Student: The target is a LuxR-family transcriptional regulatory protein from Enterobacterales, possibly just one domain of it.

Target sequence: MDEKNKPLNAKKLIVESLNSLPLISIMEYSNEPWVIRDCESRYVYVNQAGLDFLSLPADFDIEGRLDNECPADWAEFAEQYQANDRKAEKSGKRVAIISTHFYGRDKVLEPYYLPRFPIYNKVGECIGTLTNASKLNFISLSQYIGRRSPSVLTLTPPTDLFNEKELEIIFFILQPMTSKMVAKRLSLSHRTIENKLRLIYEKSGVRTINMFREYCGHLGLDLYIPPKFVKPCVQS

Starting minibinder: MSEENKEKLEKIVEKFNEKLENLDEDDEEKIKQAIAEFKKEIKELIIEDPSELIAHENEYGIQLYFEKGVLFIPVPINLEVERI

Structure prediction before any mutation:
């Protein structure tokens, strides 16, 4: 075999050969979502972790598609994702958004950090963007104020003792809000909220708000946030 | 986020929570004023360091990017919240 037929980078890794390194092989082995779009925001490459993250059917061919052409719930925000691509290309810098939506194979409501890294050819022309998606956590502000590490919030109730409406009331009472504020917040009468609170306290075996706060702390209810309050959105 | 800006955020949130705790829950106008002041202070912090605070608002609260997480700050009344 003569030198002209050898694959580039087959025998030696040097700085000059990094420009020809098949980046795709690195991304294929990553457990993290990797996405490349062209300058029209059409998908060029998505690794397997990226396909899983995007909640796409196994037989869907994403190559050449726009976000709004994808059969997934997050596609409703295609314009916001594409606007972020344009910002990154125009600025020549990494530009990020946070997208909260139903992601993954289980379609769990989660916030993701989605940076856009503009990609340039040898002559300095933008040819697309690269994204490496990172999962974020919802965190509690109240523990930050106490100079503690922020506690991770869960969207899954730690107990099945309370129904969805009771959990919503519990969330606001722990912020803290009065029953009048909770009633206004949930568009219910003040009497309805007081009746529901009586039942909540009875289920909990407590008689006072202070005892209820302690009860919730022991169960981790103070770390629960109802999914209703953290709707799908894009933060930019 | 710089340590200085973390302290500013902490003070803004503490001030907001203390103000809400001391307000009459029936005084909706003062509650709206407290929320508006809080939003203004958050907006000024974002302008000072816009690369570190990504925010979103809905009818239930404000979401802020902070220390690789999303802080959810609930608002006590059902108002349309201005974008930060």
């Amino acid at each position: 075999m003569d030198e002209k037929n050898k694959p580039l980078n087959a025998k030696k890794l040097i700085v000059e050969s990094l420009n020809s390194l098949p980046l795709i092989s690195i991304m294929e082995y990553s457990n993290e979502p990797w996405v490349i779009r062209d300058c029209e925001s059409r998908y060029v490459y998505v690794n397997q972790a990226g396909l899983d993250f995007l909640s796409l059917p196994a037989d869907f061919d994403i190559e050449g598609r726009l976000d709004n052409e994808c059969p997934a719930d997050w596609a409703e925000f295609a314009e916001q994702y594409q606007a972020n691509d344009r910002k990154a290309e125009k600025s020549g810098k990494r530009v990020a958004i946070i997208s909260t939506h139903f992601y993954g194979r289980d379609k769990v409501l989660e916030p993701y950090y989605l940076p856009r890294f503009p990609i340039y050819n040898k002559v300095g022309e933008c040819i697309g963007t690269l994204t490496n998606a990172s999962k974020l956590n919802f965190i509690s502000l109240s523990q930050y104020i106490g100079r503690r590490s922020p506690s991770v919030l869960t969207l899954t109730p730690p107990t099945d003792l309370f129904n969805e409406k009771e959990l919503e009331i519990i969330f606001f009472i722990l912020q803290p809000m009065t029953s009048k504020m909770v009633a206004k917040r949930l568009s219910l009468s003040h009497r309805t909220i007081e009746n529901k609170l009586r039942l909540i306290y009875e289920k909990s075996g407590v008689r006072t708000i202070n005892m209820f706060r302690e009860y919730c702390g022991h169960l981790g209810l103070d770390l629960y946030i109802p999914p209703k309050f953290v709707k799908p959105c894009v933060q930019s | 986020m710089s340590e200085e800006n973390k302290e500013k955020l902490e003070k803004i949130v503490e001030k907001f929570n203390e103000k809400l705790e001391n307000l009459d829950e029936d005084d909706e106008e003062k509650i709206k004023q407290a929320i508006a002041e809080f939003k203004k202070e958050i907006k000024e912090l974002i302008i000072e360091d816009p690369s570190e605070l990504i925010a979103h608002e809905n009818e239930y609260g404000i979401q802020l990017y902070f220390e690789k997480g999303v802080l959810f700050i609930p608002v006590p009344i059902n108002l349309e919240v201005e974008r930060i």

Where is the site?

Tutor: It spans target helices, strands and loops, including Leu136 to Ile145, Phe171 to Arg185 and the C-terminal stretch. All structures and binding outcomes here come from computation, not measurement. Each step is compared with the reference, the best design so far. Edited residues belong to the binder, and the partners they touch belong to the target.

Student: What does Y60D do? Tyr60, in a loop, rests against Arg185, Lys228, Phe229 and Lys231.

Tutor: It is predicted to weaken binding sharply, leaving no reliable bound arrangement. Aspartate might seem suited to those positive charges, but it probably cannot replace the ring's broad contact with Phe229 and the long basic side chains.

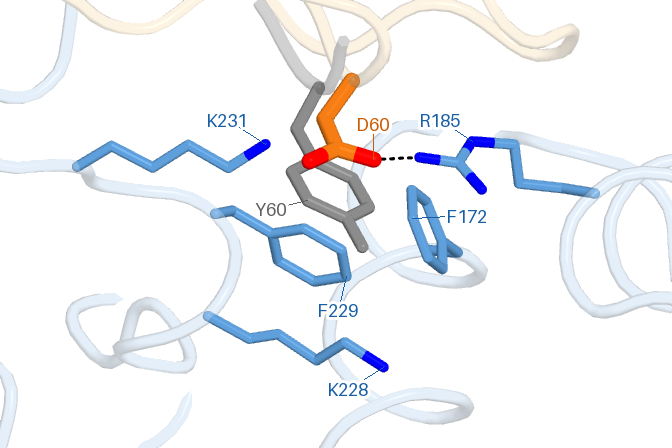
Y60D near Arg185, Lys228, Phe229 and Lys231, with the old side chain gray, the new one orange and target residues blue. These views use one predicted model apiece and draw its polar contacts as dashes; only those that persist from model to model count as bonds in the text.

Student: And F66M? Phe66 lies on the second strand, against Tyr144.

Tutor: The complex is predicted to be greatly destabilized, and its geometry becomes uncertain. Methionine is hydrophobic but flexible, and may be a poor substitute for a flat ring.

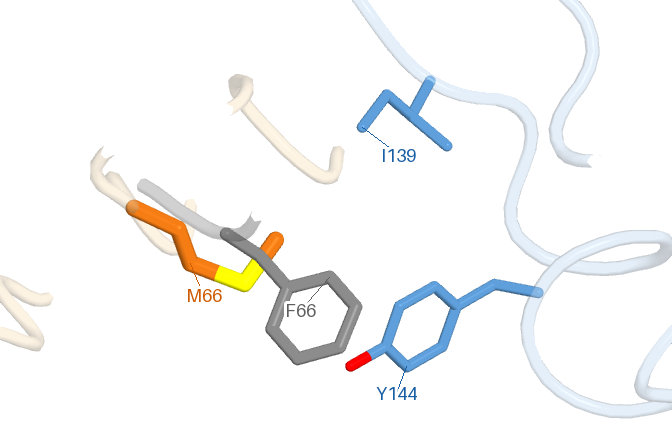
F66M beside Ile139 and Tyr144.

Student: What about F72Q? On the third strand, Phe72 meets Phe171, Ile225, Phe229 and Val230.

Tutor: Expect a large reduction in affinity, with no dependable pose. A polar amide in this oily pocket would likely give up water without finding hydrogen-bond partners.

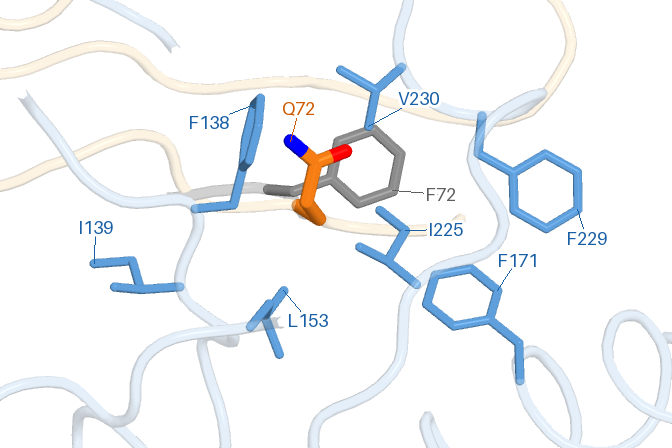
F72Q among Phe171, Ile225, Phe229 and Val230.

Student: Take D26R/E67Y/V70A. Asp26 forms a salt bridge with Lys180, and Glu67 grazes Pro150. Val70 contacts Pro111, Leu136 and Phe138, while its backbone pairs with Asn137 and Ile139.

Tutor: Predicted binding is far weaker, with no trustworthy placement. Arginine could repel Lys180 and alanine could leave a cavity, but no edit can be blamed individually. The starting design remains the reference.

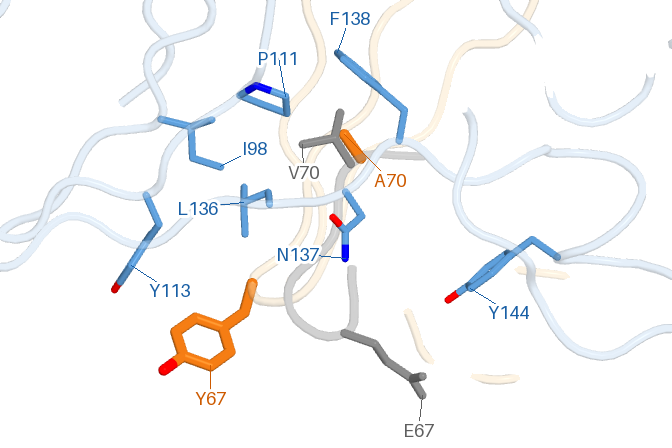
V70A and E67Y near Pro111, Leu136, Phe138 and Tyr144.

Student: How about E10D/K68R? Glu10, in the first helix, touches Tyr144, and loop residue Lys68 brushes Leu136 and Asn137.

Tutor: Affinity is expected to stay about the same, so neither edit is kept. Asp10 touches and hydrogen-bonds to Tyr144, while Arg68 only skims Ile139, Tyr144 and Pro150. Both charges are preserved, and gains and losses elsewhere may cancel.

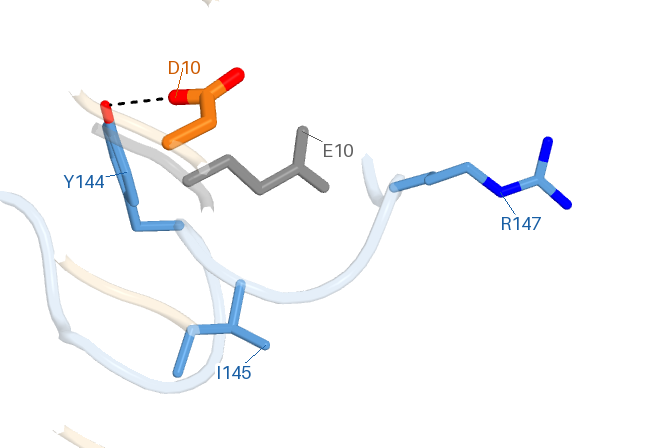
E10D near Tyr144, Ile145 and Arg147.

Student: And E25H/Y65F/P74K? Glu25 lies against Thr178, Lys180 and Met181, Tyr65 against Ile98, Tyr113 and Leu136, and Pro74 against Gln175.

Tutor: These are predicted to destabilize the complex severely, and no pose is convincing. Lysine may put a charge into largely hydrophobic surroundings, though the lost acid or hydroxyl could also matter.

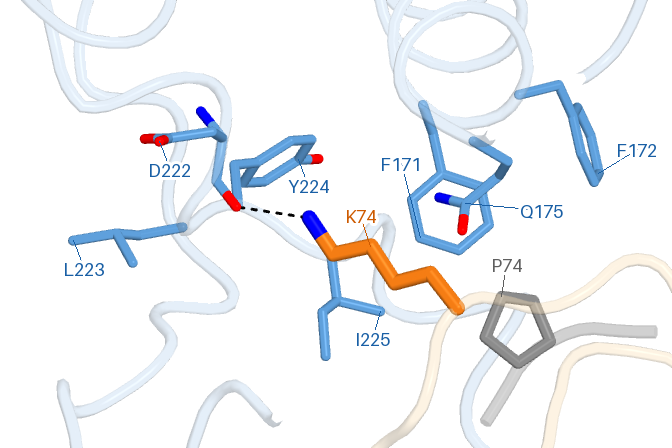
P74K near Phe171, Phe172, Gln175 and Ile225.

Student: What happens with E59D/Y60H/F66W? Glu59 pairs with Lys231 and hydrogen-bonds through its backbone to Arg185. Tyr60 sits on Phe229 and its basic neighbors, and Phe66 on Tyr144.

Tutor: Expected affinity falls steeply, without a credible bound model. Keeping the acid and aromatic rings is apparently insufficient. Reach and shape may matter, but the edits cannot be separated.

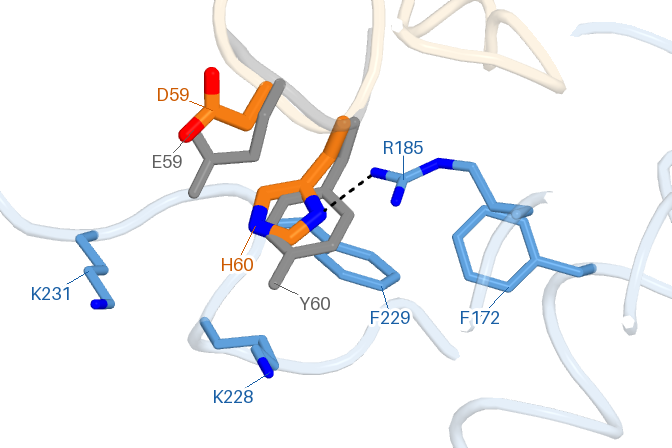
Y60H and E59D near Arg185, Phe229 and Lys231.

Student: What about F66H, changing only the ring against Tyr144?

Tutor: That is predicted to weaken binding drastically, with the placement unresolved. Histidine is smaller and more polar. Considering methionine too, I infer a need for phenylalanine's particular shape and hydrophobicity, perhaps partly to support the binder's own fold.

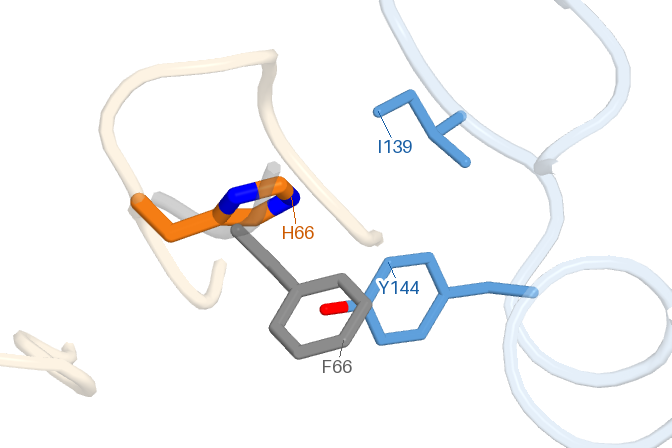
F66H beside Ile139 and Tyr144.

Student: Consider E59Q/Y60I/P76L. It alters the Lys231 salt bridge, the ring on Phe229, and a loop proline touching Met177.

Tutor: Strong destabilization of the complex is predicted, and the pose is unreliable. A charge, a ring and a backbone restraint disappear together, and any could be responsible.

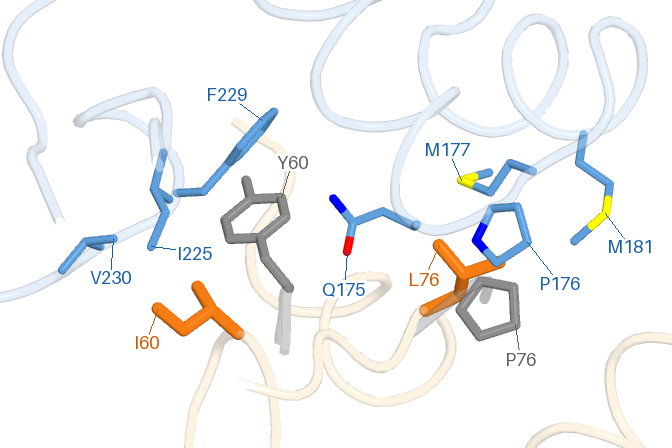
Y60I and P76L near Met177, Met181 and Phe229.

Student: And I54H/Y60E/V70N? Ile54, on the first strand, contacts Ile98, Gln235 and Ser236, with a backbone hydrogen bond to Gln235. Tyr60 covers Phe229, and Val70 meets Pro111, Leu136 and Phe138.

Tutor: They are expected to reduce affinity greatly, and no clear pose emerges. Each puts a more polar group on a hydrophobic contact, a plausible shared cause.

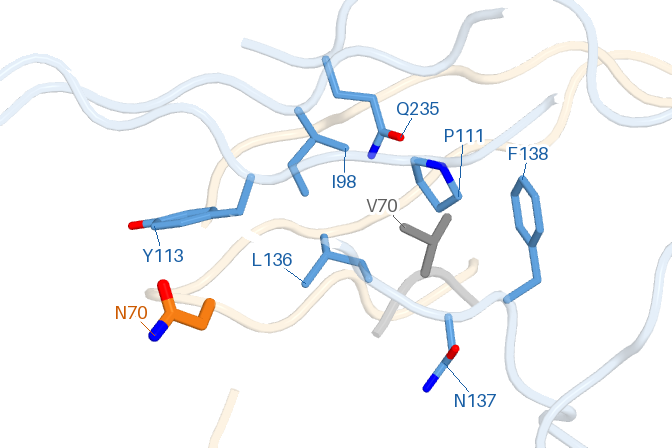
V70N near Pro111, Leu136 and Phe138, with the variant overlaid on the reference pose.

Student: How does L71N/P76W fare? Leu71, on the third strand, touches Ile139 and Leu141, and Pro76 touches Met177.

Tutor: Binding is predicted to be much weaker, with no secure placement. Asparagine may suit those aliphatic partners poorly, or tryptophan may crowd the loop.

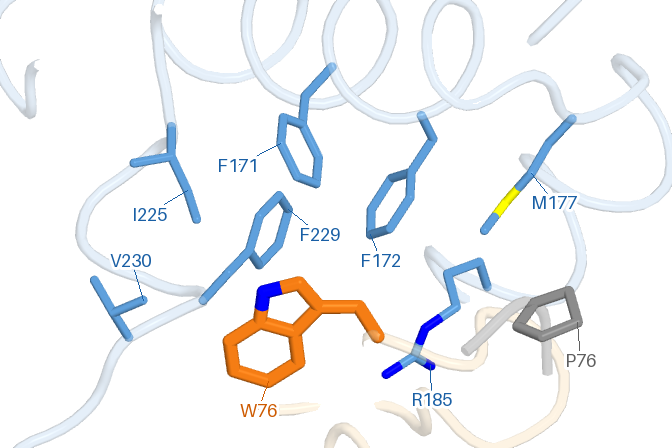
P76W near Phe172, Met177 and Arg185, overlaid on the reference pose.

Student: What of L20R/N78E? Leu20, in the first helix, barely reaches Met181, and loop residue Asn78 hydrogen-bonds to Arg185.

Tutor: The pair is predicted to destabilize the complex heavily, leaving its arrangement in doubt. The contacts explain little, since glutamate could in principle pair with Arg185. Perhaps arginine disturbs the binder's own packing.

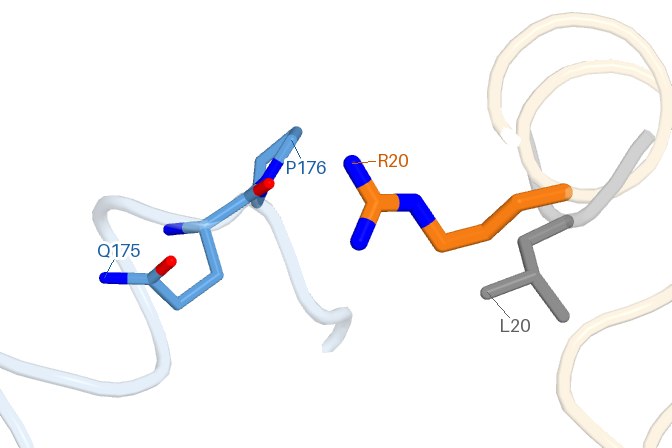
L20R near Gln175 and Pro176, overlaid on the reference pose.

Student: And Y60N, a neutral replacement for the ring among Arg185, Lys228, Phe229 and Lys231?

Tutor: A large reduction in affinity is expected, again without a believable pose. Since asparagine fares like aspartate, the lost ring is a likelier cause than added charge.

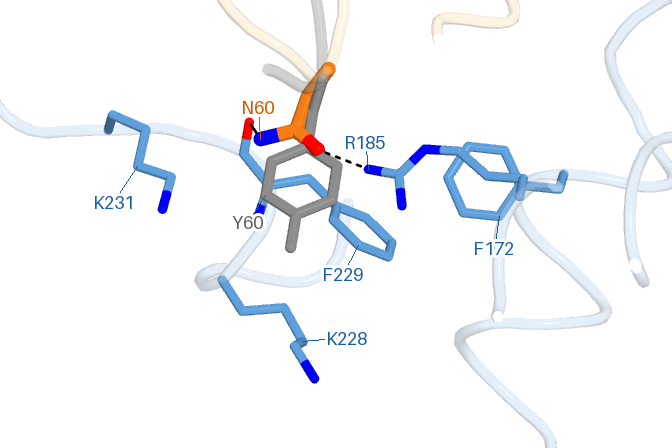
Y60N near Arg185, Lys228, Phe229 and Lys231.

Student: Now E10L/H56F/N78I. Glu10 touches Tyr144, strand residue His56 contacts Cys233 and Gln235, and Asn78 bonds to Arg185.

Tutor: The combination is predicted to weaken binding greatly, with no well-defined complex. Isoleucine cannot make asparagine's side-chain hydrogen bonds, but the other hydrophobic replacements may contribute too.

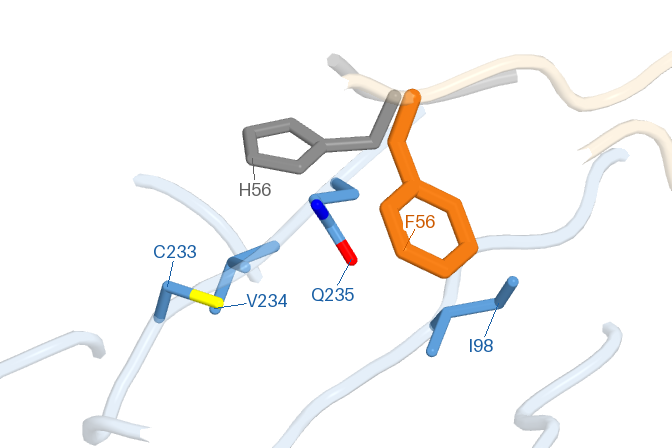
H56F near Ile98, Cys233 and Gln235.

Student: What about E25P/Q63F? Loop residue Glu25 meets Thr178, Lys180 and Met181, and Gln63, on the second strand, hydrogen-bonds to Gln235.

Tutor: This pair is predicted to stabilize the complex greatly and becomes the reference. Pro25 rests on Lys180 and Met181, and Phe63 on Phe138. The binder's Ile31 also reaches Met181, although the Asp26 salt bridge to Lys180 disappears. Aromatic packing and a stiffer loop may both help, but their shares are unknown.

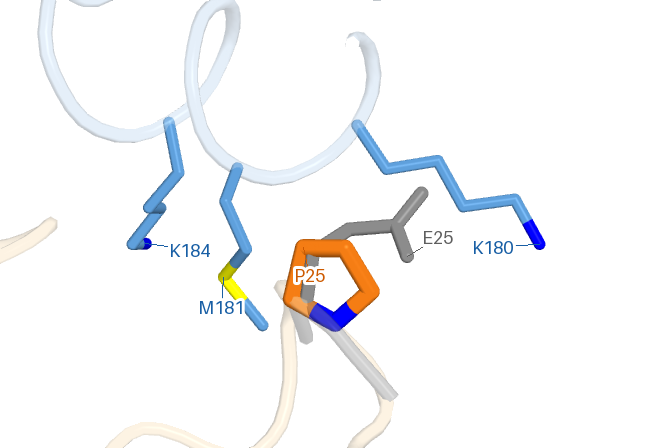
E25P near Lys180, Met181 and Lys184, with the old binder overlaid on the new pose.

Student: On that background, what does G69K do? Gly69, on the third strand, only brushes Leu136, Asn137 and Ile139.

Tutor: It is expected to enhance affinity and is carried forward. Lys69 lies against Ile139, so its hydrocarbon stem probably supplies contact that glycine lacks. The first helix's contacts also shift, with Glu10 and Val13 meeting Tyr144 in place of Lys6.

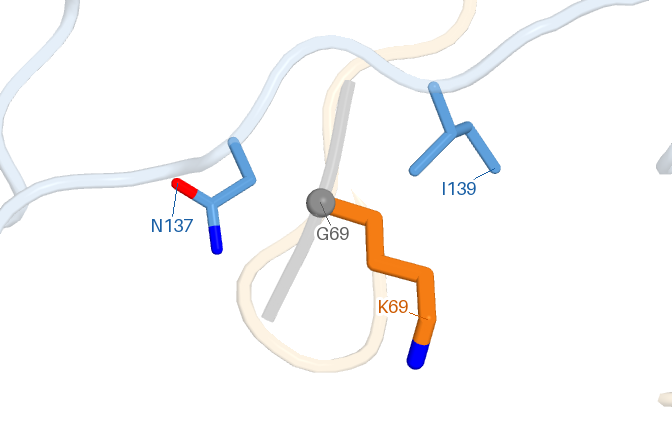
G69K beside Asn137 and Ile139.

Student: And E14K/N17L/V75T? In the reference, Glu14 and Asn17 of the first helix touch Ile145, and Val75's backbone hydrogen-bonds to Arg185.

Tutor: Predicted binding strengthens, making this the reference. Lys14 keeps the Ile145 contact and bonds to its backbone, Leu17 nestles against Leu141, Ile145 and Pro176, and Thr75 retains the Arg185 bond. The binder's Glu52 also gains a salt bridge with Arg94. Leucine plausibly suits that hydrophobic patch, though no edit is isolated.

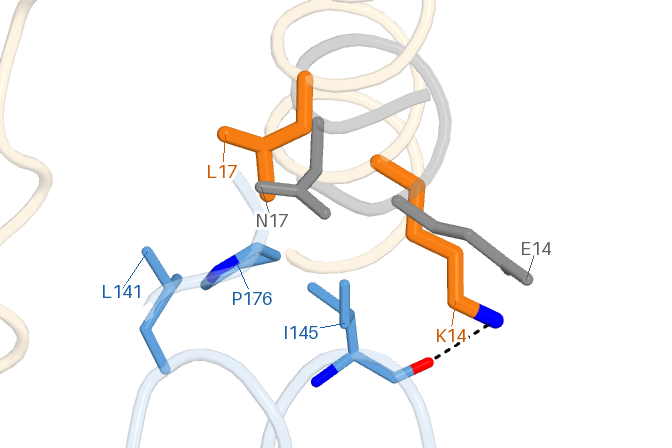
N17L and E14K near Leu141, Ile145 and Pro176.

Student: Which design is best overall?

Tutor: The one carrying E14K/N17L/E25P/Q63F/G69K/V75T. It is predicted to bind far more strongly than the start, with a confidently modelled interface.

Final sequence: MSEENKEKLEKIVKKFLEKLENLDPDDEEKIKQAIAEFKKEIKELIIEDPSELIAHENEYGIFLYFEKKVLFIPTPINLEVERI

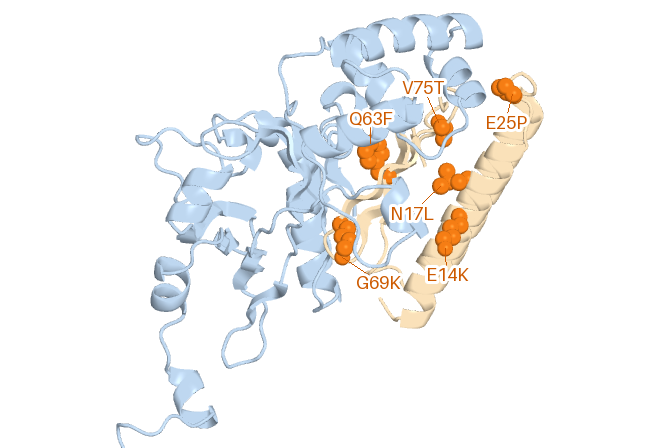
The final complex, with the target pale blue, the binder pale orange and side chains differing from the start as orange spheres.

Student: So what does this target want from a binder?

Tutor: The predictions favor keeping the binder's Tyr60 on the target's Phe229, Phe66 on Tyr144, and Phe72 in the pocket of Phe171, Ile225 and Phe229. Single edits support each of these. The models also retain hydrophobic Val70 and Leu71 on a strand paired with the target's Asn137 and Ile139, plus polar links from Glu59 to Lys231 and Asn78 to Arg185, though these positions change only in combinations.

Around that core, they favor added packing: Lys69 on Ile139 and, with credit shared within their steps, Phe63 on Phe138, Pro25 on Met181, and Leu17 and Lys14 by Ile145. They argue against small polar residues at binder position 60, methionine or histidine at 66, and a polar amide at 72.